Substitutions in an antibody Fv against ribosomal protein uL24

An arginine on a strand of the target, flanked by a second arginine and a glycine, is the landmark of this site. The target is large ribosomal subunit protein uL24 from Francisella tularensis subsp. holarctica, and the binder is an antibody Fv. All structures and outcomes here are computed, with no experimental confirmation.

Target sequence: MNRLKKGDDVIVIAGKDKGRRGVVKSFAKGGSLVLVEGINIVKKHIKPNPNRGIEGGVVEKELPVDASNVAIFNPATEKADRVGYKFVDEKKVRYFKSNGELVDL

Starting design: VH: EVQLVQSGAEVKKPGASVKVSCKASGYTLTHFPTHWVRQAPGQGLEWIGGIRPRDGKAYYRRKFQGRVTMTADTSTSTVYMELSSLRSEDTAVYYCARDNGASFRYRRSFHYWGQGTLVTVSS VL: DVQVTQSPSSLSASVGDRVTITCRSSQSLLYYNGYSSLSWYLHKPGKAPQLLIYDISRRFSGVPDRFSGSGSGTDFTLTISSLQPEDFATYYCLQMYRRSGTFGQGTKVEIK

The two are predicted to dock like this:
Amino acid sequence: MNRLKKGDDVIVIAGKDKGRRGVVKSFAKGGSLVLVEGINIVKKHIKPNPNRGIEGGVVEKELPVDASNVAIFNPATEKADRVGYKFVDEKKVRYFKSNGELVDL
Amino acid sequence: EVQLVQSGAEVKKPGASVKVSCKASGYTLTHFPTHWVRQAPGQGLEWIGGIRPRDGKAYYRRKFQGRVTMTADTSTSTVYMELSSLRSEDTAVYYCARDNGASFRYRRSFHYWGQGTLVTVSS
Amino acid sequence: DVQVTQSPSSLSASVGDRVTITCRSSQSLLYYNGYSSLSWYLHKPGKAPQLLIYDISRRFSGVPDRFSGSGSGTDFTLTISSLQPEDFATYYCLQMYRRSGTFGQGTKVEIK
């Protein structure tokens, strides 16, 4: 179960970007992949195409990462954390498991 | 304890540049963007820009574009703001502040502030 | 740039009064997950600004519960339920949207 949502502040816990923070932009493959701003950046060589106004060169592109490689970031502890659910006034809300603070407003 | 400590007051002539430092302690600089805000005498607060220290990406208010440069030195946990081509209207107290969010797009508010640096521009 | 209009620009009040300050943005500040980056600051001469309210309605650590924030979209309100002597200051809202920030012009709260 993917407890992350678009806009979540996450930290990479595995792979080449381990330790970097970012914000979730989207999900792919039923939630098993996650696109995180500034994470898994690759360089693509774009061929010049004067007919389409494309100058060519090297561009950077964000690619999705395995959702298991990221975790919610808790700014109070400055560490990766886990998301729990609880009810406040009959509304299901997310909280940081390490310190009980709410993830959402 | 989170602290932001800024460099001391500066007096400059018109046309000069000033570089103000903001040393962070009590947190990991690369986890949070740093912003700069100023207040000229008799005026309100004015956002200048912000920098994400992990990759050095910075965004500036349009009126400062071309005159301001923000840099970060993660080894000393210090952010710098340099303002060039100074004018008398640049006289102000300059503050650095820590943004709580990871990016420039989401959940951004300035939880911690430096003490301020007075920059006086006079002939 | 998002424009932010704060009102009133100044007001006179007595200790114990209820004070309401409004902040209106030229664009909706609502993100796709329901959050907005709208915050309120207190500023006294000679001191750094102090965060009071962030994410529209959340009090920062140590901020007394007489301070509250509300609003959505383009309209936001800071309320001080019972003004205290230390609350005489200038108050600012800050909108952070996309890659820019805009402060309201400020509200000076003066003792009557």

Numbering is sequential along each chain, and binder residues are marked heavy-chain or light-chain. At the start, heavy-chain His31 and Ala102 rest against that arginine, target Arg21, while heavy-chain Ser103 and Arg105 engage target Glu37. The light chain meets target Lys6, Gly7 and Val103 to Leu105. Each mutant is made from the best design so far and compared with it.

Q: Is heavy-chain Arg54Phe tolerated without loss of predicted affinity?

A: Yes, with predicted affinity about unchanged. This CDR-H2 arginine hydrogen bonds to the backbone of target Arg21 but sits near the like charge of target Arg20. Phenylalanine trades both the bond and the likely repulsion for packing against Arg20, and these effects may cancel. It is not kept.

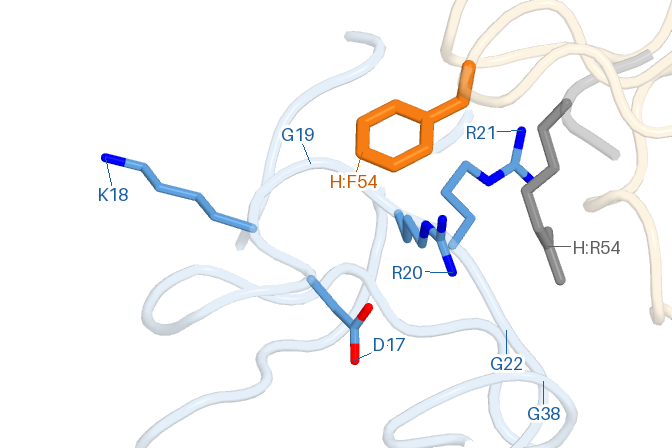
Heavy-chain Arg54Phe near target Arg20 and Arg21, with the old side chain gray, the new one orange and target residues blue. In every panel, a dashed line is a polar contact in that particular model; only those that persist from model to model count as bonds in the text.

Q: Is predicted binding worse or better with heavy-chain Tyr106Thr and light-chain Asp55Phe?

A: Worse. Beforehand, the CDR-H3 tyrosine lies against target Gly7 and the CDR-L2 aspartate against target Leu105. Threonine may be too short to cover the glycine, but the mutant cannot be placed reliably and neither substitution is tested alone.

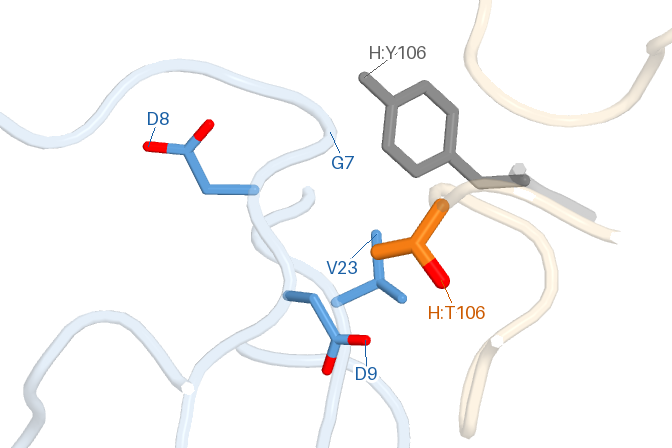
Heavy-chain Tyr106Thr, laid onto the earlier design's pose, near target Gly7 and Val23.

Q: Is the mutant with heavy-chain His31Asn, Asn100Thr and Arg108Ser predicted to be a stronger binder, a weaker binder, or no different?

A: A stronger binder in the prediction, and all three are carried forward. In CDR-H1, heavy-chain Asn31 keeps histidine's packing and backbone hydrogen bond with target Arg21 and adds side-chain bonds to the backbone of target Gly19 and Arg21. In CDR-H3, heavy-chain Thr100 bonds to that arginine through its own backbone, while position 108 has no lasting contact either way. Heavy-chain Arg52 also gains a salt bridge to target Glu37. The added polar bonds plausibly outweigh some lost light-chain contacts, though the credit cannot be divided.

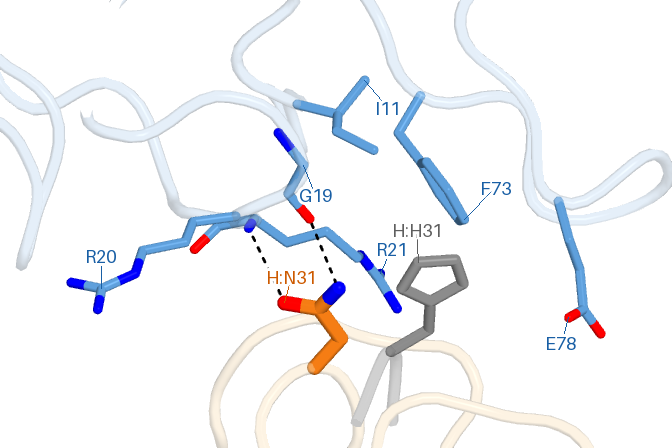
Heavy-chain His31Asn beside target Gly19, Arg20 and Arg21.

Q: Is the heavy-chain Asn31Asp mutant expected to bind more tightly or more loosely than the best design so far?

A: Far more loosely, as modelled, and no dependable pose emerges. Aspartate matches asparagine in size and might seem suited to target Arg21. However, it cannot donate hydrogen bonds, which the backbone of target Gly19 and Arg21 probably calls for.

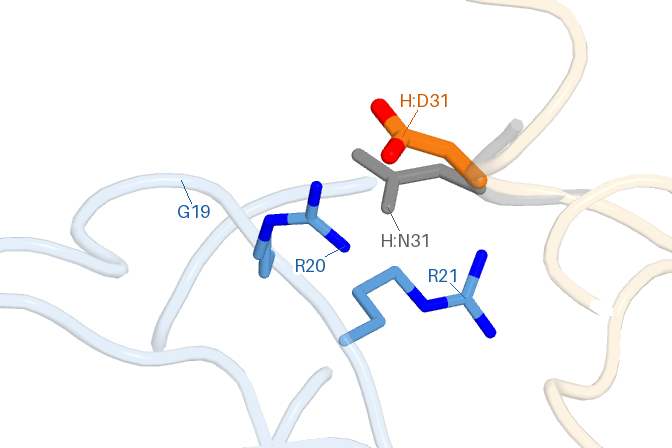
Heavy-chain Asn31Asp beside target Gly19, Arg20 and Arg21.

Q: Is heavy-chain His111Asn a gain or a loss for predicted binding?

A: A predicted gain, and it is kept. Both side chains at this CDR-H3 position only graze target Glu78, so the local contacts do not explain it. Light-chain Tyr54 newly settles against target Pro75, suggesting an indirect effect.

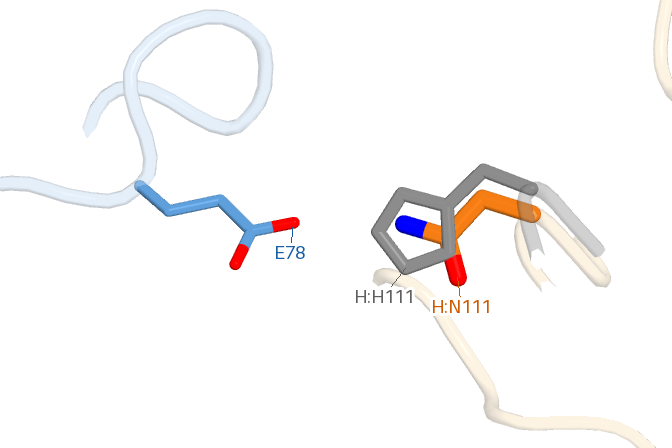
Heavy-chain His111Asn near target Glu78.

Q: Do heavy-chain Arg105Asn and light-chain Arg58Tyr strengthen predicted binding?

A: No, predicted binding weakens. The CDR-H3 asparagine gives up the salt bridge to target Glu37, and nearby heavy-chain Ala102 and Ser103 lose contacts too. The CDR-L2 tyrosine preserves a hydrogen bond to the backbone of target Leu102 and adds packing against target Glu101. The lost charge pair therefore seems the likelier cause, though it is not isolated.

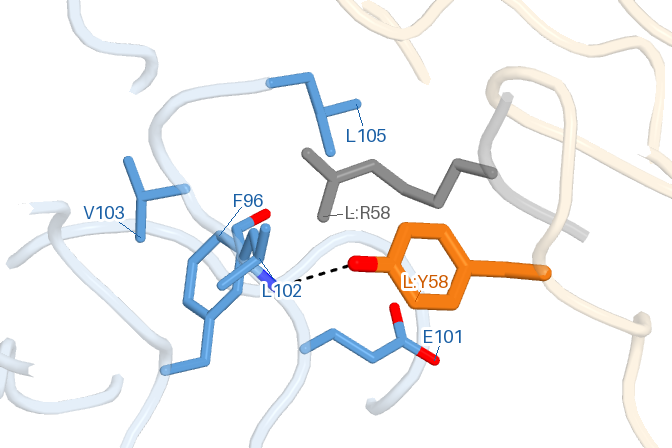
Light-chain Arg58Tyr near target Glu101 and Leu102.

Q: Is heavy-chain Phe32Ile tolerated without loss of predicted affinity?

A: No, predicted affinity falls sharply. This CDR-H1 ring lies against target Arg21 and Glu78, and with isoleucine the binder's placement becomes uncertain. Being hydrophobic is apparently not enough: a flat aromatic face may fit against the arginine in a way that a branched side chain cannot.

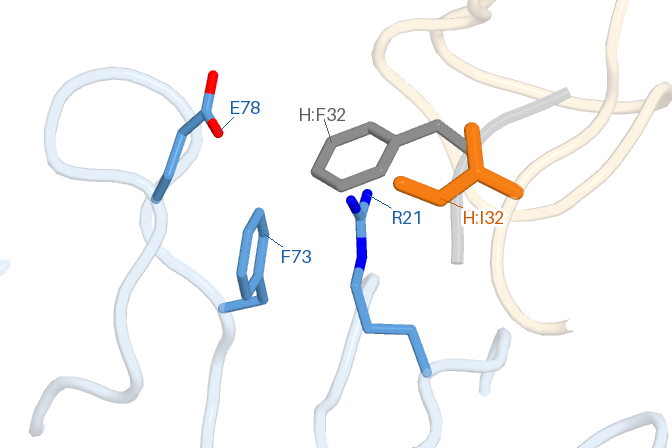
Heavy-chain Phe32Ile among target Arg21, Phe73 and Glu78.

Q: Is predicted binding worse or better with heavy-chain Thr100Glu and light-chain Arg58Asp?

A: Much worse. The original residues hydrogen bond to target Arg21 and the backbone of target Leu102, respectively, and the mutant has no trustworthy pose. Both substitutions bring negative charge toward a surface bearing target Asp9 and Glu101, so repulsion is one possible cause.

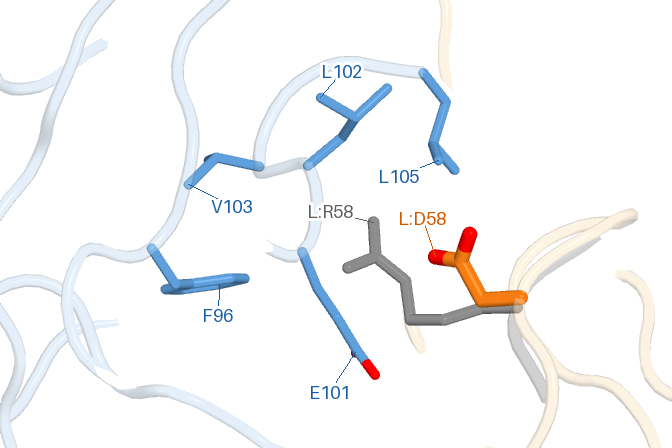
Light-chain Arg58Asp, laid onto the earlier design's pose, near target Glu101 and Leu102.

Q: Where does the mutant with heavy-chain Phe32Pro and Gly101Val plus light-chain Tyr35Gln belong: predicted stronger binder, weaker binder, or no change?

A: Predicted weaker binder. Proline still touches target Arg21 but leaves Glu78, and neighbouring heavy-chain Asn31 loses part of its hydrogen bonding. In CDR-L1, glutamine forfeits tyrosine's packing against target Gly7 and its bond to target Asp8. The CDR-H3 valine, like glycine, only brushes the target. Either set of losses could be responsible.

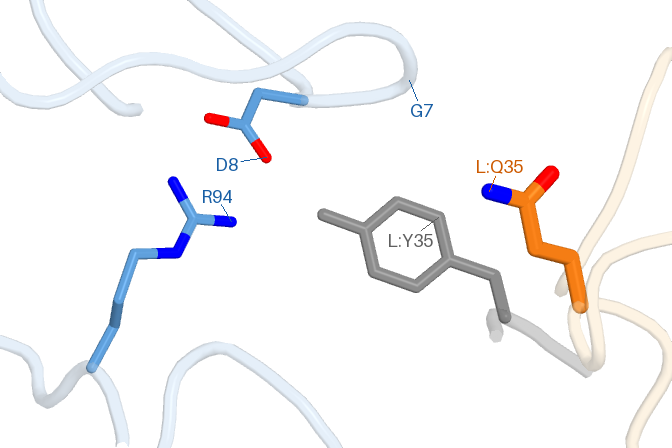
Light-chain Tyr35Gln near target Gly7, Asp8 and Arg94.

Q: With heavy-chain Arg54Phe and Ala102Ser plus light-chain Tyr32Ser, is the binder expected to hold the target more tightly or more loosely?

A: Neither; it is predicted to bind about as well, and the mutant is set aside. Phenylalanine now lies against target Glu37 and Gly38, and the CDR-H3 serine bonds to target Asp9 but leaves Gly22. The CDR-L1 serine loses tyrosine's contact with target Lys6. Gains and losses appear to balance.

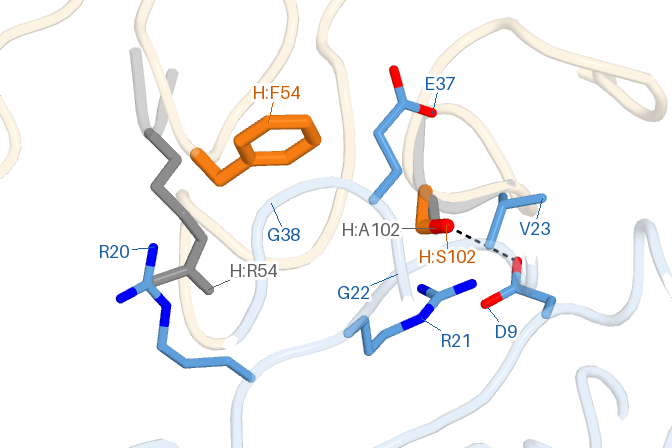
Heavy-chain Ala102Ser and Arg54Phe with target Asp9, Arg21, Glu37 and Gly38.

Q: Is heavy-chain Thr100Gln a gain or a loss for predicted binding?

A: Seemingly a wash, so threonine stays. Both residues bond to target Arg21 through their backbone, which may be why exchanging these neutral polar side chains matters little.

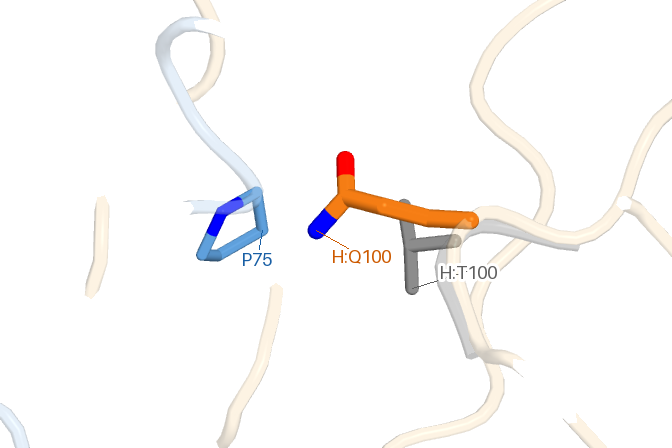
Heavy-chain Thr100Gln near target Pro75.

Q: Do light-chain Tyr35Asn and Tyr54Glu strengthen predicted binding?

A: No, predicted binding gets weaker. Asparagine loses the contacts with target Gly7 and Asp8 and merely skims target Asp104 and Leu105. Glutamate, at a framework position, no longer covers target Pro75. The tyrosines probably supply reach and packing surface that these smaller polar residues lack.

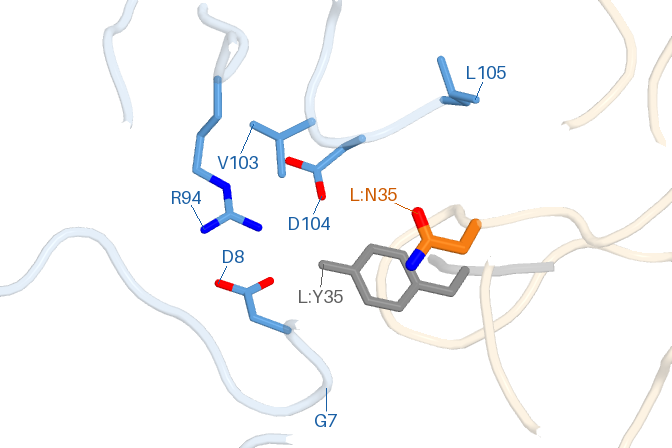
Light-chain Tyr35Asn with target Gly7, Asp8, Asp104 and Leu105.

Q: Are heavy-chain Asp55Asn and light-chain Tyr32Ser tolerated without loss of predicted affinity?

A: Yes, predicted affinity even improves, and both are carried forward. Their own contacts do not explain why: the CDR-H2 position has no stable contact before or after, and serine again lets go of target Lys6. Elsewhere, the backbone of heavy-chain Ala102 gains a hydrogen bond to target Asp9, and light-chain Tyr35 bonds to target Arg94, so the loops may be settling more favorably.

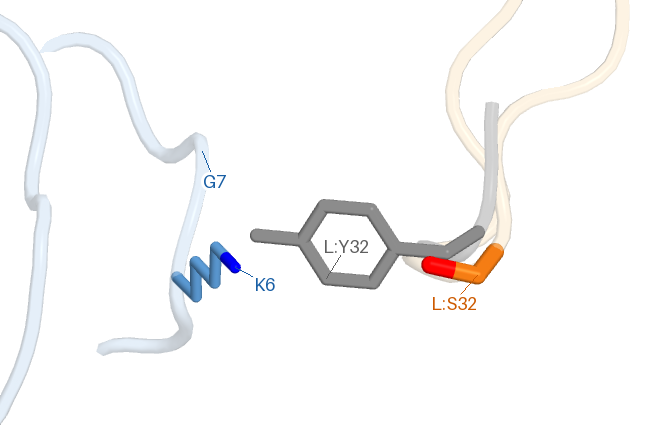
Light-chain Tyr32Ser near target Lys6 and Gly7.

Q: Is predicted binding worse or better with heavy-chain Asn31Arg and light-chain Arg58Ile?

A: Far worse, with no reliable placement. In the best design so far, light-chain Arg58 forms a salt bridge with target Glu101, bonds to the backbone of target Leu102 and Val103, and rests on target Leu105. An isoleucine side chain cannot make those polar contacts. Meanwhile, a long cation replaces the small amide beside target Arg21. Either could do harm.

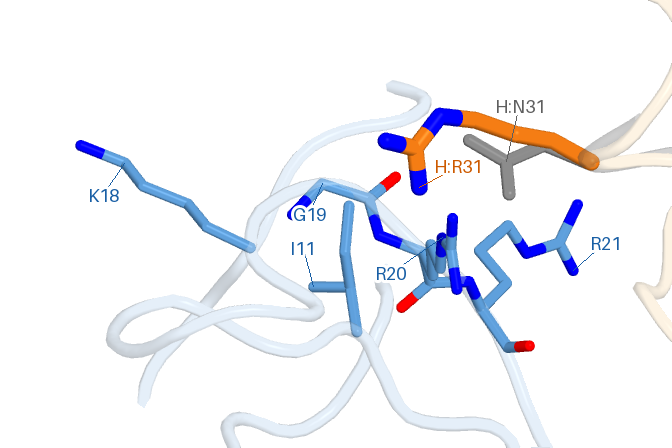
Heavy-chain Asn31Arg, laid onto the earlier design's pose, near target Gly19, Arg20 and Arg21.

Q: Do heavy-chain Arg105His and Tyr106Ser give a predicted stronger binder, a weaker binder, or no change?

A: A weaker binder, as computed. Histidine, shorter and mostly uncharged, hardly reaches target Glu37, and the salt bridge disappears. Serine loses the ring's packing against target Gly7 and Val23. This agrees with the earlier mutants at these positions, although neither position is changed alone.

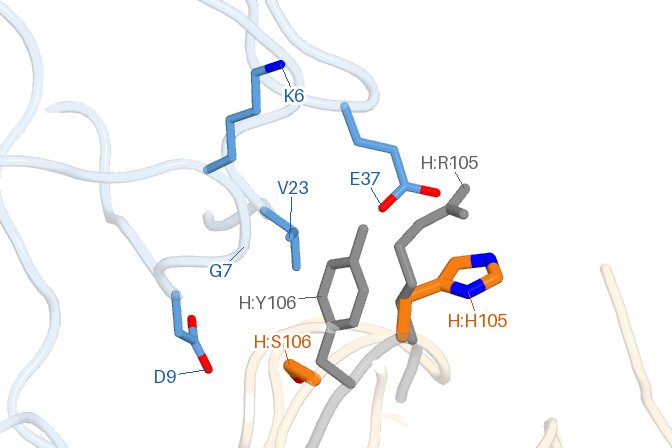
Heavy-chain Tyr106Ser and Arg105His with target Gly7, Val23 and Glu37.

Q: Is the mutant with heavy-chain Tyr112Arg plus light-chain Arg58Leu and Arg99Lys expected to bind more tightly or more loosely?

A: More loosely, in the prediction. Leucine keeps the packing against target Leu105 but none of arginine's polar bonds. In CDR-L3, lysine loses the salt bridge to target Glu37 despite keeping the charge, perhaps for want of reach. The CDR-H3 substitution removes only a glancing contact with target Glu78.

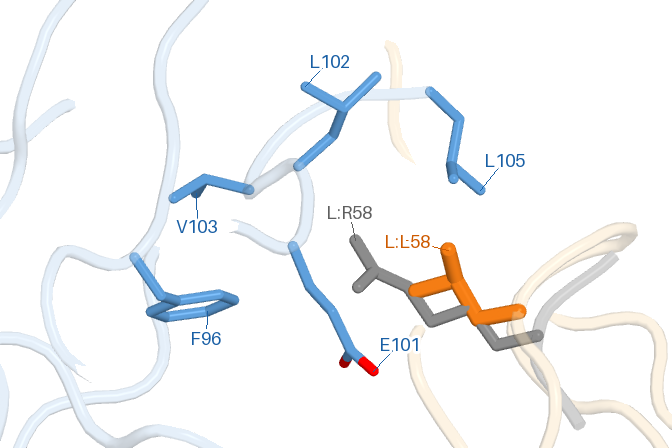
Light-chain Arg58Leu near target Glu101, Leu102, Val103 and Leu105.

Q: Is heavy-chain Asn31Tyr a gain or a loss for predicted binding?

A: A large predicted loss. Tyrosine retains the bond from its own backbone to target Arg21 and leans on target Gly19, but the side-chain bonds to the target's backbone vanish. Heavy-chain Ser103 also releases target Glu37. Bulk seems a poor replacement for a well-placed amide.

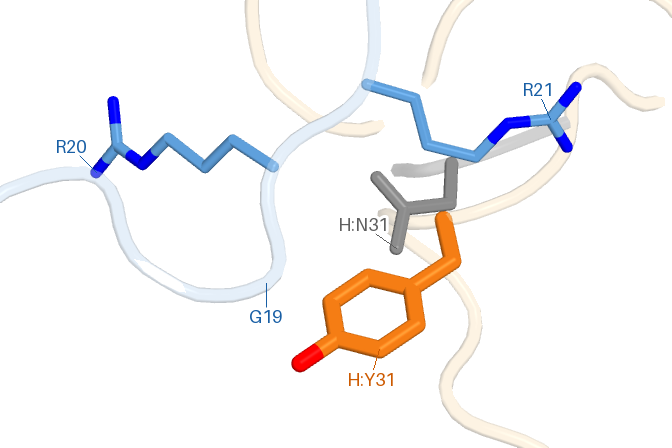
Heavy-chain Asn31Tyr beside target Gly19, Arg20 and Arg21.

Q: Does heavy-chain Phe32Asp with light-chain Tyr54Phe and Arg58Tyr strengthen predicted binding?

A: No, predicted binding is far weaker, and the pose is too uncertain to read. The mutant removes the ring against target Arg21 and Glu78 and the charge paired with target Glu101, while keeping a ring at the position facing target Pro75. The earlier heavy-chain Phe32Ile result makes the lost ring a suspect, without clearing the other substitutions.

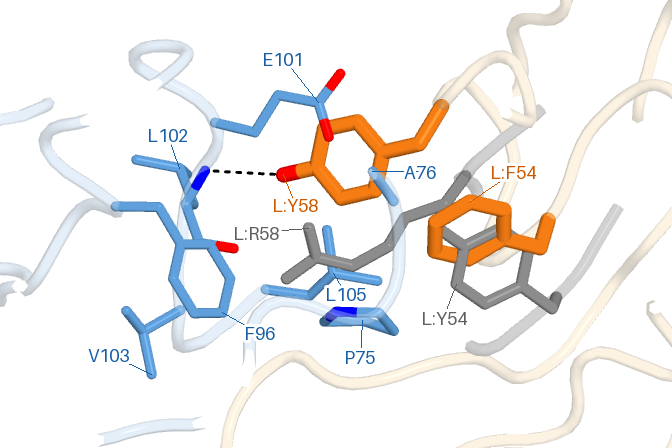
Light-chain Arg58Tyr and Tyr54Phe with target Pro75, Glu101 and Leu102.

The best design overall carries heavy-chain His31Asn, Asp55Asn, Asn100Thr, Arg108Ser and His111Asn with light-chain Tyr32Ser. It is predicted to bind far better than the starting design, and its interface is modelled with confidence.

Final design: VH: EVQLVQSGAEVKKPGASVKVSCKASGYTLTNFPTHWVRQAPGQGLEWIGGIRPRNGKAYYRRKFQGRVTMTADTSTSTVYMELSSLRSEDTAVYYCARDTGASFRYRSSFNYWGQGTLVTVSS VL: DVQVTQSPSSLSASVGDRVTITCRSSQSLLYSNGYSSLSWYLHKPGKAPQLLIYDISRRFSGVPDRFSGSGSGTDFTLTISSLQPEDFATYYCLQMYRRSGTFGQGTKVEIK

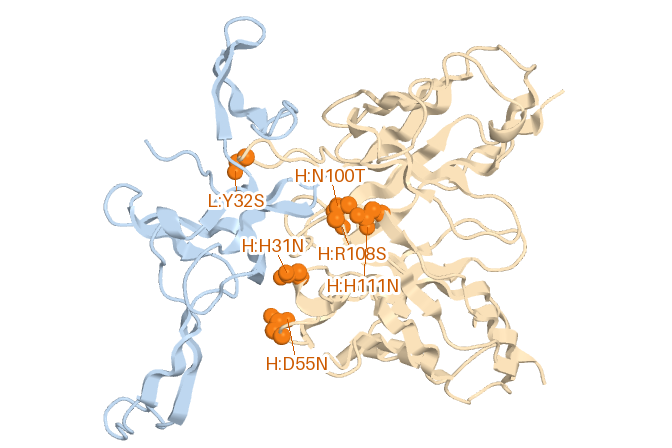
The whole final complex, with the target pale blue, the binder pale orange and side chains that differ from the start as orange spheres.

The predictions favor a binder built around target Arg21. The clearest evidence, from single substitutions, supports a small neutral amide at heavy-chain 31, bonding to the backbone of target Gly19 and Arg21, and phenylalanine at heavy-chain 32, against target Arg21 and Glu78. Heavy-chain 100 bonds through its backbone and accepts threonine or glutamine.

Evidence from combined substitutions favors arginines facing the target's acids: heavy-chain 105 and light-chain 99 at target Glu37, and light-chain 58 at target Glu101. It also favors tyrosines at heavy-chain 106 and light-chain 35 over target Gly7, and at light-chain 54 against target Pro75. Positions with little direct contact, such as heavy-chain 111, can still matter.

The predictions argue against charge or bulk at heavy-chain 31, removing the ring at heavy-chain 32, placing acids together at heavy-chain 100 and light-chain 58, and replacing those arginines and tyrosines with shorter side chains.